Client: The target is a pectinesterase inhibitor domain-containing protein from Escallonia, possibly just one domain of it.

Its sequence: MYHDLCVSSLKSNPKSAGADVKGLARIILELFLDAAKDNRVQVKKLLRGATDPAIQQCLDVCSDEYASAINVWIPLAFKYLELNSIPDAITEVSNASGDAETCEESFGELSRPSPLTANNNNVLHLGKIAEDIMSTL

The starting design, a 90-residue minibinder: MSKRKILQKILAGFINVIREEAQAENGEDSDEGDEVDDEEYNKLLDKLLDKIEELNKEVDGMDEEEVKEKAQEAMKEFAKLFAEYLKAQQ

What is the site like?

Consultant: It is a helical surface that mixes basic, acidic, polar and hydrophobic side chains. Everything said here about structures and binding comes from computational prediction rather than measurement. The starting design, our first lead, has no reliably predicted position on the target.

Client: Label the D34V plus V67A candidate as a predicted gain, loss or neutral for binding.

Consultant: Loss. Binder Asp34 is in a loop and Val67 in helix 3. Neither version docks convincingly, so there are no contacts to explain the difference. We keep the start.

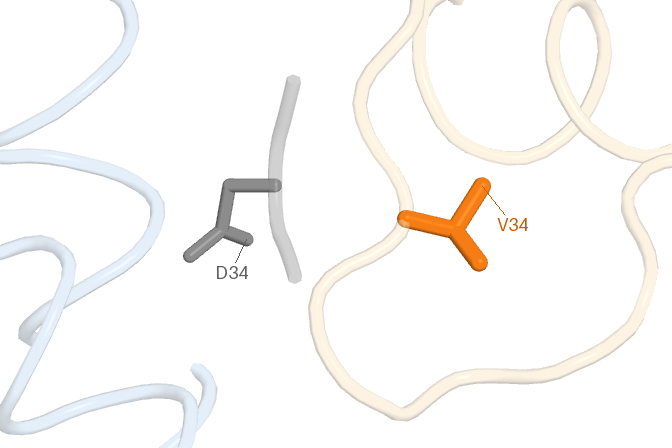
D34V, with the old binder laid onto the new pose, the old side chain gray and the new one orange; target residues, blue in these close-ups, are too distant to appear. Only one of the repeated predictions is pictured each time, with dashes for its possible hydrogen bonds; only those that persist from model to model count as bonds in the text.

Client: Tell me plainly whether D50L with E53N is predicted to help or harm binding.

Consultant: Harms. Both changes remove negative charge from the binder's helix 2, but the placement is still uncertain and offers no explanation. Neither is kept.

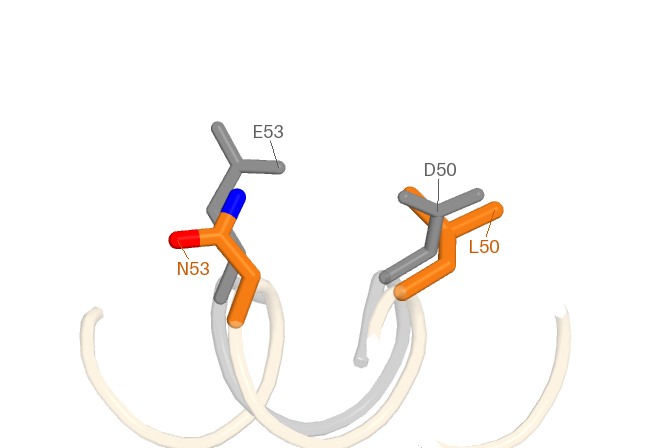
D50L and E53N, with the old binder laid onto the new pose and no target residue near enough to draw.

Client: Describe the predicted binding consequence of R19S.

Consultant: Improvement, and a large one. The binder now takes up a credible pose, with Ser19 in helix 1 just brushing target Asn71. So light a contact hardly explains the gain. More likely, the long, positive arginine was a poor fit near target Arg40 and Lys44. This becomes the current lead.

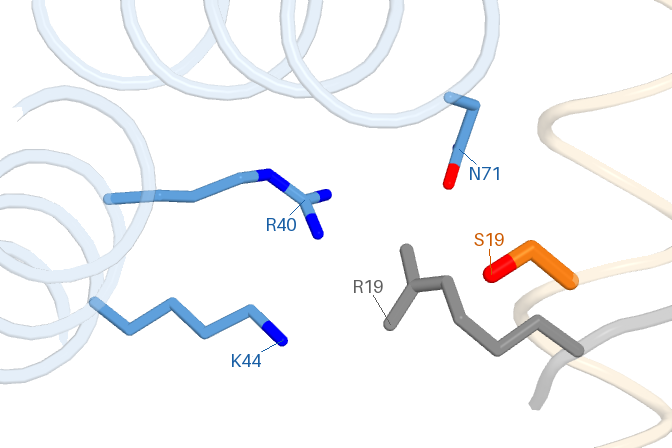
R19S with target Arg40, Lys44 and Asn71.

Client: Does N16V disrupt the binder's association with the target?

Consultant: Yes, predicted association is severely disrupted. In the current lead, Asn16 of helix 1 rests on target Ala67 and hydrogen-bonds to Ser68 and Asn71. Valine's side chain cannot make those bonds, which may be why the pose becomes unreliable. Asn16 stays.

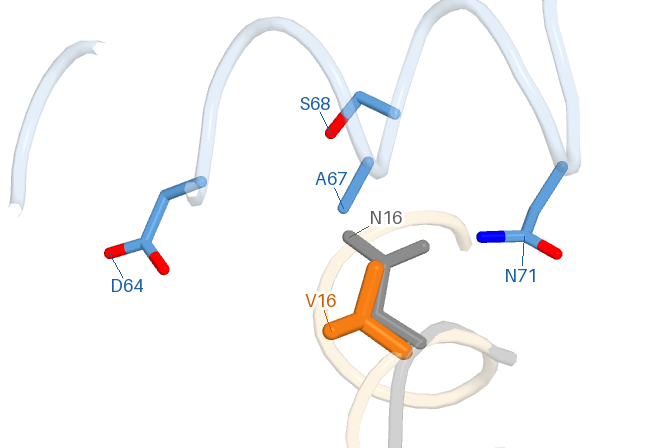
N16V with target Asp64, Ala67, Ser68 and Asn71.

Client: Suppose K5L and Q23L go in together. What happens to binding?

Consultant: Predicted binding increases. Both are in helix 1. Binder Lys5 only grazes target Asn95, while Leu5 grazes Trp73 as well. Gln23 lightly touches target Lys44, and Leu23 has no lasting contact. These small differences don't explain the gain or show which change supplies it. Both join the current lead.

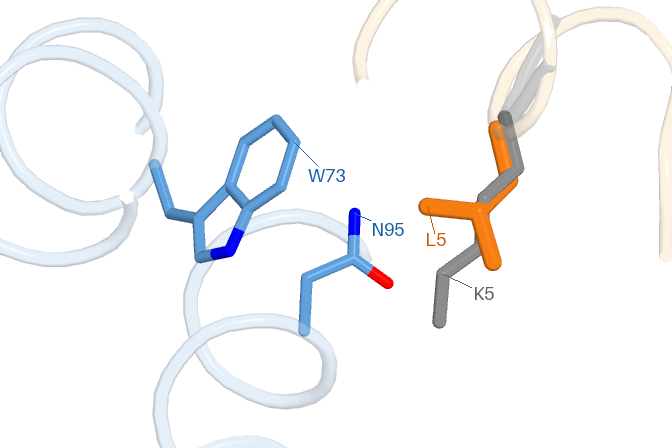
K5L with target Trp73 and Asn95.

Client: Is E20V with L45H a predicted gain, loss or neutral?

Consultant: Neutral. Valine at position 20 of helix 1 gives up the glutamate's salt bridge to target Arg40. In helix 2, Leu45 only skims target Asn71, whereas His45 hydrogen-bonds to its backbone and packs against Pro75. Elsewhere, binder Leu5 settles onto Trp73, but Asp46 loses its salt bridge to Lys79 and Leu49 leaves Val72. The gains and losses may cancel, and the current lead stands.

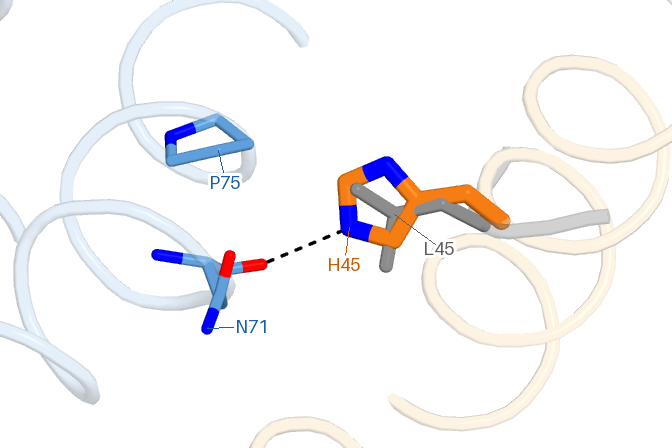
L45H with target Asn71 and Pro75.

Client: Do the predictions say E32D with D34V helps or harms?

Consultant: Helps. In the binder's loop, Glu32 makes only glancing contact with target Val41, and Asp34 has no steady partner. Afterward, Asp32 forms a salt bridge with Arg48, and Val34 nestles against Lys37, Arg40, Val41 and Lys44. Binder Asp31 also packs against Arg48, and the Gly33 backbone hydrogen-bonds to Lys44.

Lysine and arginine have long hydrocarbon stems, so a basic patch can plausibly hold a valine as well as attract an acid. D34V also appeared in a losing pair, but that binder had no settled pose. Both changes carry forward and share the credit.

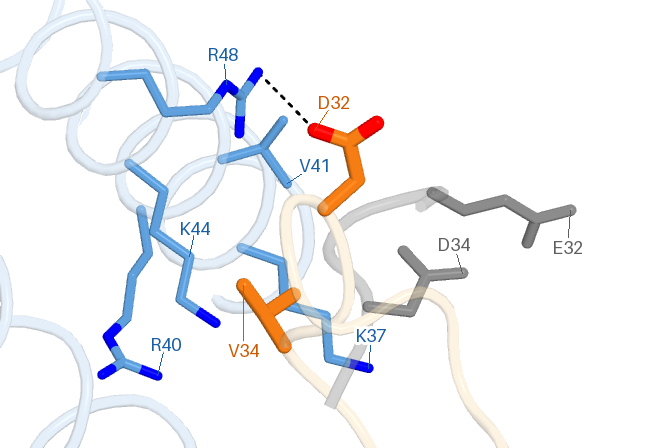
E32D and D34V with target Lys37, Arg40, Val41, Lys44 and Arg48.

Client: What is the predicted consequence of Q8K?

Consultant: Decline, a steep one. Gln8 in helix 1 lies against target Trp73 and hydrogen-bonds to Glu92. Lys8 keeps the packing and makes a salt bridge to Glu92, which sounds attractive. However, binder Arg4, a turn away, loses its salt bridge to Asp88 and its packing against Asp88 and Thr91. Replacing the glutamine seems to unsettle its neighbor, so a new salt bridge has to be weighed against what it displaces. We keep Gln8.

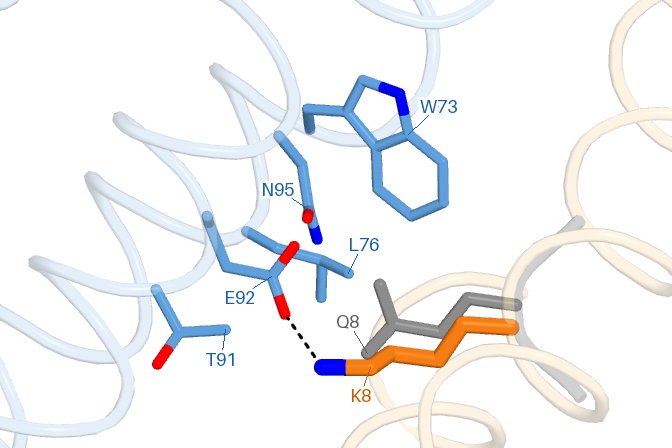
Q8K with target Trp73, Leu76, Thr91, Glu92 and Asn95.

Client: Is A12I expected to disrupt association?

Consultant: Yes, the predicted disruption is large. Ala12 in helix 1 sits against target Val72 and Trp73. Isoleucine touches both and reaches Ser68 too, while binder Arg4 loses its packing on Thr91. I infer that the space is tight and the branched side chain shifts the helix. Ala12 stays.

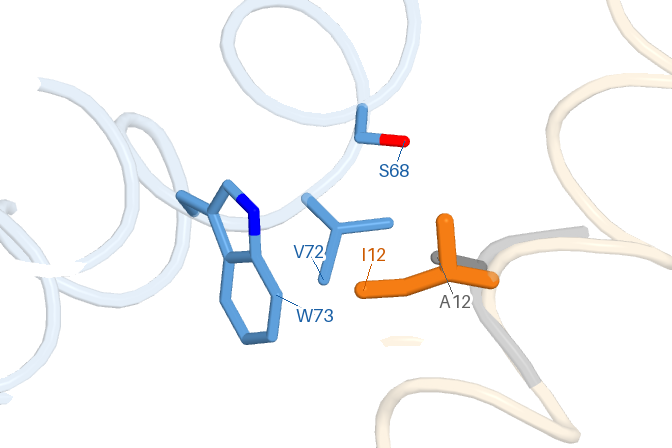
A12I with target Ser68, Val72 and Trp73.

Client: If Q8F and N16H are introduced, what happens to binding?

Consultant: Predicted binding decreases sharply, and the pose is no longer trustworthy. Phenylalanine cannot reproduce the hydrogen bond from binder Gln8 to target Glu92. Histidine is polar, but its ring may not fit where Asn16 meets Ser68 and Asn71. Either change could be responsible, and both are dropped.

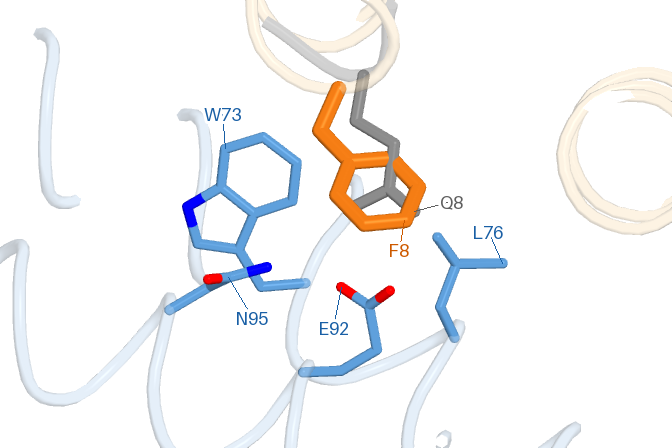
Q8F, with the variant laid onto the earlier design's pose, beside target Trp73, Leu76, Glu92 and Asn95.

Client: How would you label the prediction for R4I plus N16Q: gain, loss or neutral?

Consultant: Loss, a large one, again without a dependable pose. Binder Arg4 packs against target Asp88 and Thr91 and forms salt bridges with Asp88 and Glu92, which isoleucine cannot do. Glutamine keeps the amide of Asn16 but carries it one carbon farther out, perhaps overshooting Ser68 and Asn71. The two effects can't be separated, and the current lead is unchanged.

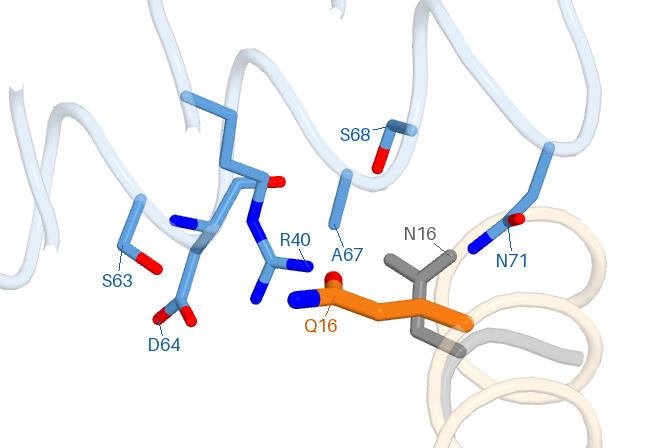
N16Q, with the variant laid onto the earlier design's pose, beside target Arg40, Ser63, Asp64, Ala67, Ser68 and Asn71.

Client: Plainly, should I expect E53I to help or harm binding?

Consultant: It is predicted to help. Glu53 in helix 2 lies against target Tyr80 and Leu83. Ile53 packs against Leu76, Lys79 and Tyr80, a largely hydrophobic surface that probably suits it better than a charged side chain. Binder Arg4 also gains packing against Tyr80, and Glu20 gains a salt bridge to Lys44. This is now the current lead.

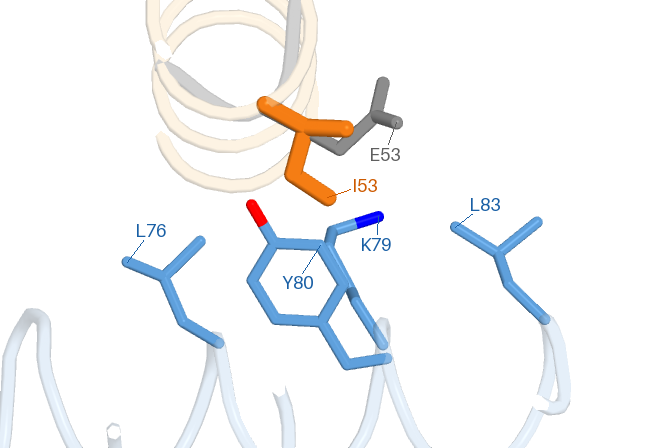
E53I with target Leu76, Lys79, Tyr80 and Leu83.

Client: Give me a verdict on the predicted effect of K9R with D31E.

Consultant: None, essentially. Position 9 in helix 1 leans on target Trp73 as either lysine or arginine. In the loop, Asp31 has a backbone hydrogen bond to target Arg48, while Glu31 offers packing and a salt bridge instead. Binder Arg4 loses its hydrogen bond to the Asp88 backbone. Both swaps preserve charge and seem roughly even trades, so neither is adopted.

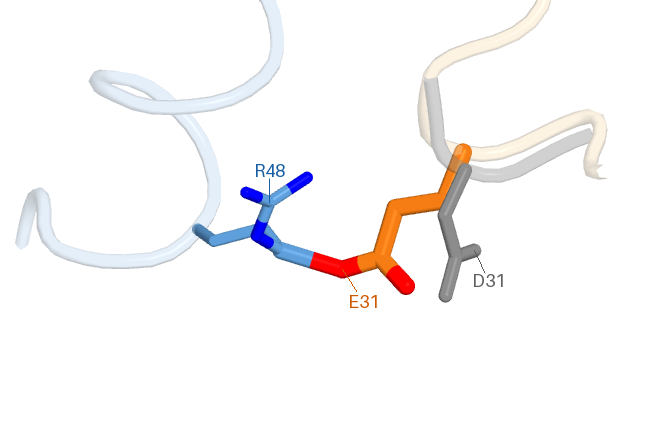
D31E with target Arg48.

Client: Does D29E with E35V disrupt association?

Consultant: No, predicted association is about the same. Binder loop position 29 has no consistent target contact with either acid. Glu35 packs against target Lys37 and forms a salt bridge with it, and Val35 keeps only the packing. That suggests this bridge contributes little. We stay with the current lead.

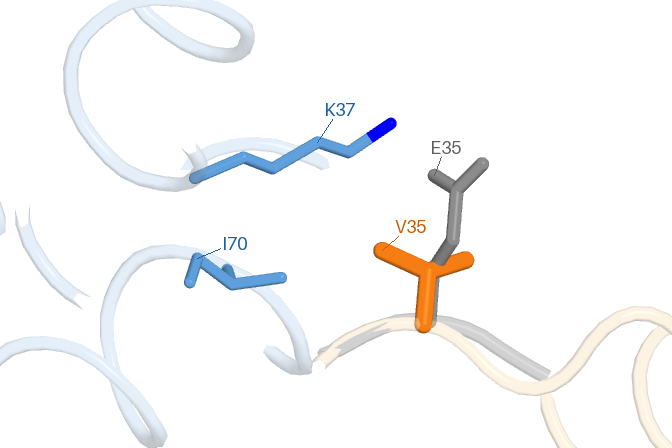
E35V with target Lys37 and Ile70.

Client: What happens to binding if D31E goes in alone?

Consultant: Predicted binding stays put. This time binder Glu31 retains the backbone hydrogen bond to target Arg48 and adds both packing and a salt bridge. Binder Asp32 already pairs with that arginine in the current lead, so another acid may have little to add. Asp31 remains.

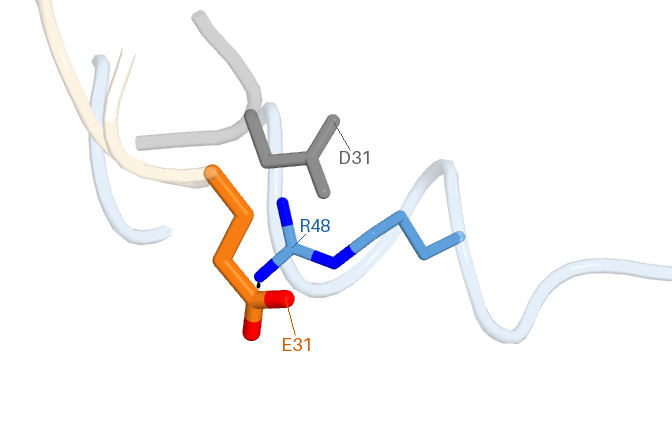
D31E on its own, with target Arg48.

Client: Gain, loss or neutral in the prediction for R4K with N16G?

Consultant: Loss. Binder Arg4 packs against target Tyr80 and Asp88, hydrogen-bonds to the Asp88 backbone and forms salt bridges with Asp88 and Glu92. Lysine retains only the bridge to Asp88, perhaps because it lacks arginine's broad guanidinium group. Gly16 merely brushes Asn71, without the asparagine's hydrogen bonds or its packing on Ala67. In helix 2, binder Leu49 picks up Pro75 while Ile52 loses Leu76. Both changed positions shed contacts, so I can't blame just one. Neither change is kept.

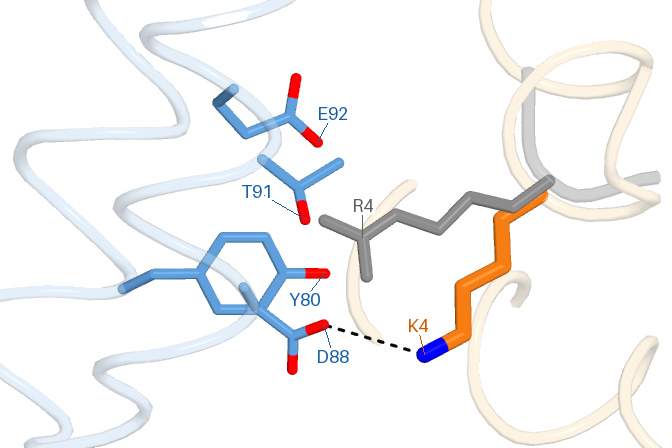
R4K with target Tyr80, Asp88, Thr91 and Glu92.

Client: Tell me whether I53N helps or harms in the predictions.

Consultant: Harms. Binder Asn53 packs against target Tyr80 and hydrogen-bonds to it, but gives up the isoleucine's contacts with Leu76 and Lys79. Binder Arg4 also loses Tyr80 and the Asp88 backbone bond, and Glu20 loses its bridge to Lys44. Since isoleucine outdoes both glutamate and asparagine here, hydrophobic packing appears to be what this position needs. Ile53 stays.

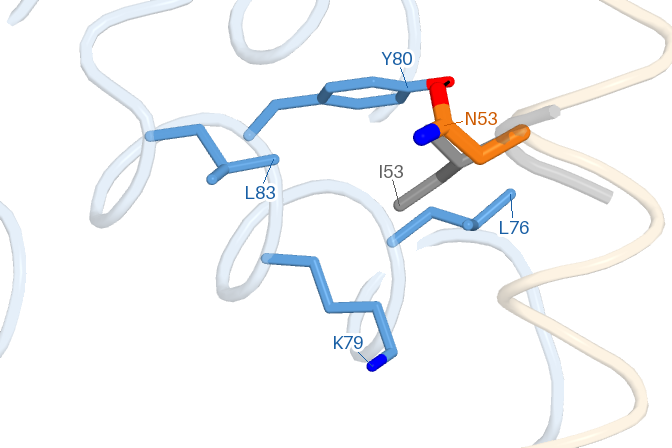
I53N with target Leu76, Lys79, Tyr80 and Leu83.

Client: Which design is best overall?

Consultant: The one carrying K5L, R19S, Q23L, E32D, D34V and E53I. It is predicted to bind far better than the start, with a confidently modelled interface.

Its sequence: MSKRLILQKILAGFINVISEEALAENGEDSDDGVEVDDEEYNKLLDKLLDKIIELNKEVDGMDEEEVKEKAQEAMKEFAKLFAEYLKAQQ

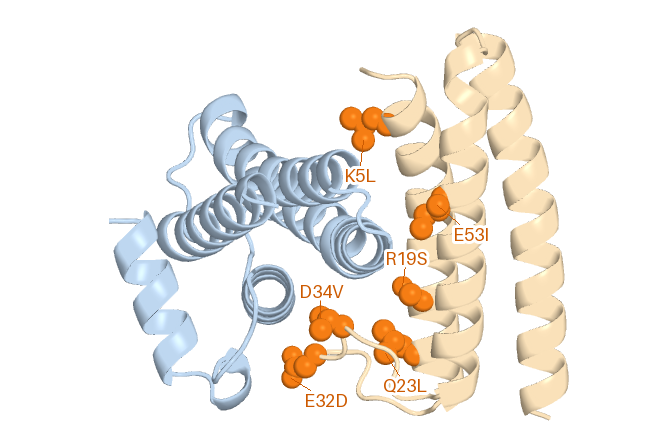
The whole final complex, with the target pale blue, the binder pale orange and the side chains that differ from the start as orange spheres.

Client: So what does this target want from a binder?

Consultant: Along helix 1, the predictions favor a close fit. Binder Arg4 engages target Asp88 and Glu92, Gln8 meets Trp73 and Glu92, and the small Ala12 fits against Val72 and Trp73, supported by Lys9 and Ile15. Asn16 hydrogen-bonds to Ser68 and Asn71, and every candidate replacing it fares worse, although only valine is tried alone. The small, polar Ser19 ends up hydrogen-bonded to Asn71.

On helix 2, they favor hydrophobic side chains, with binder Leu49, Ile52 and especially Ile53 covering the patch around target Leu76. Around its edge, binder Asp46 and Asp50 pair with Lys79, and Asn56 hydrogen-bonds to Tyr80.

At the target's basic patch, the favored design combines acids with packing: binder Glu20 faces Arg40 and Lys44, Asp32 pairs with Arg48, and Val34 tucks in beside Val41.

The predictions argue against arginine at binder position 19, extra bulk at 12, lysine at 8, a polar side chain at 53, and candidates that replace Arg4 or Asn16. They also give little reason to chase salt bridges at loop positions 31 and 35.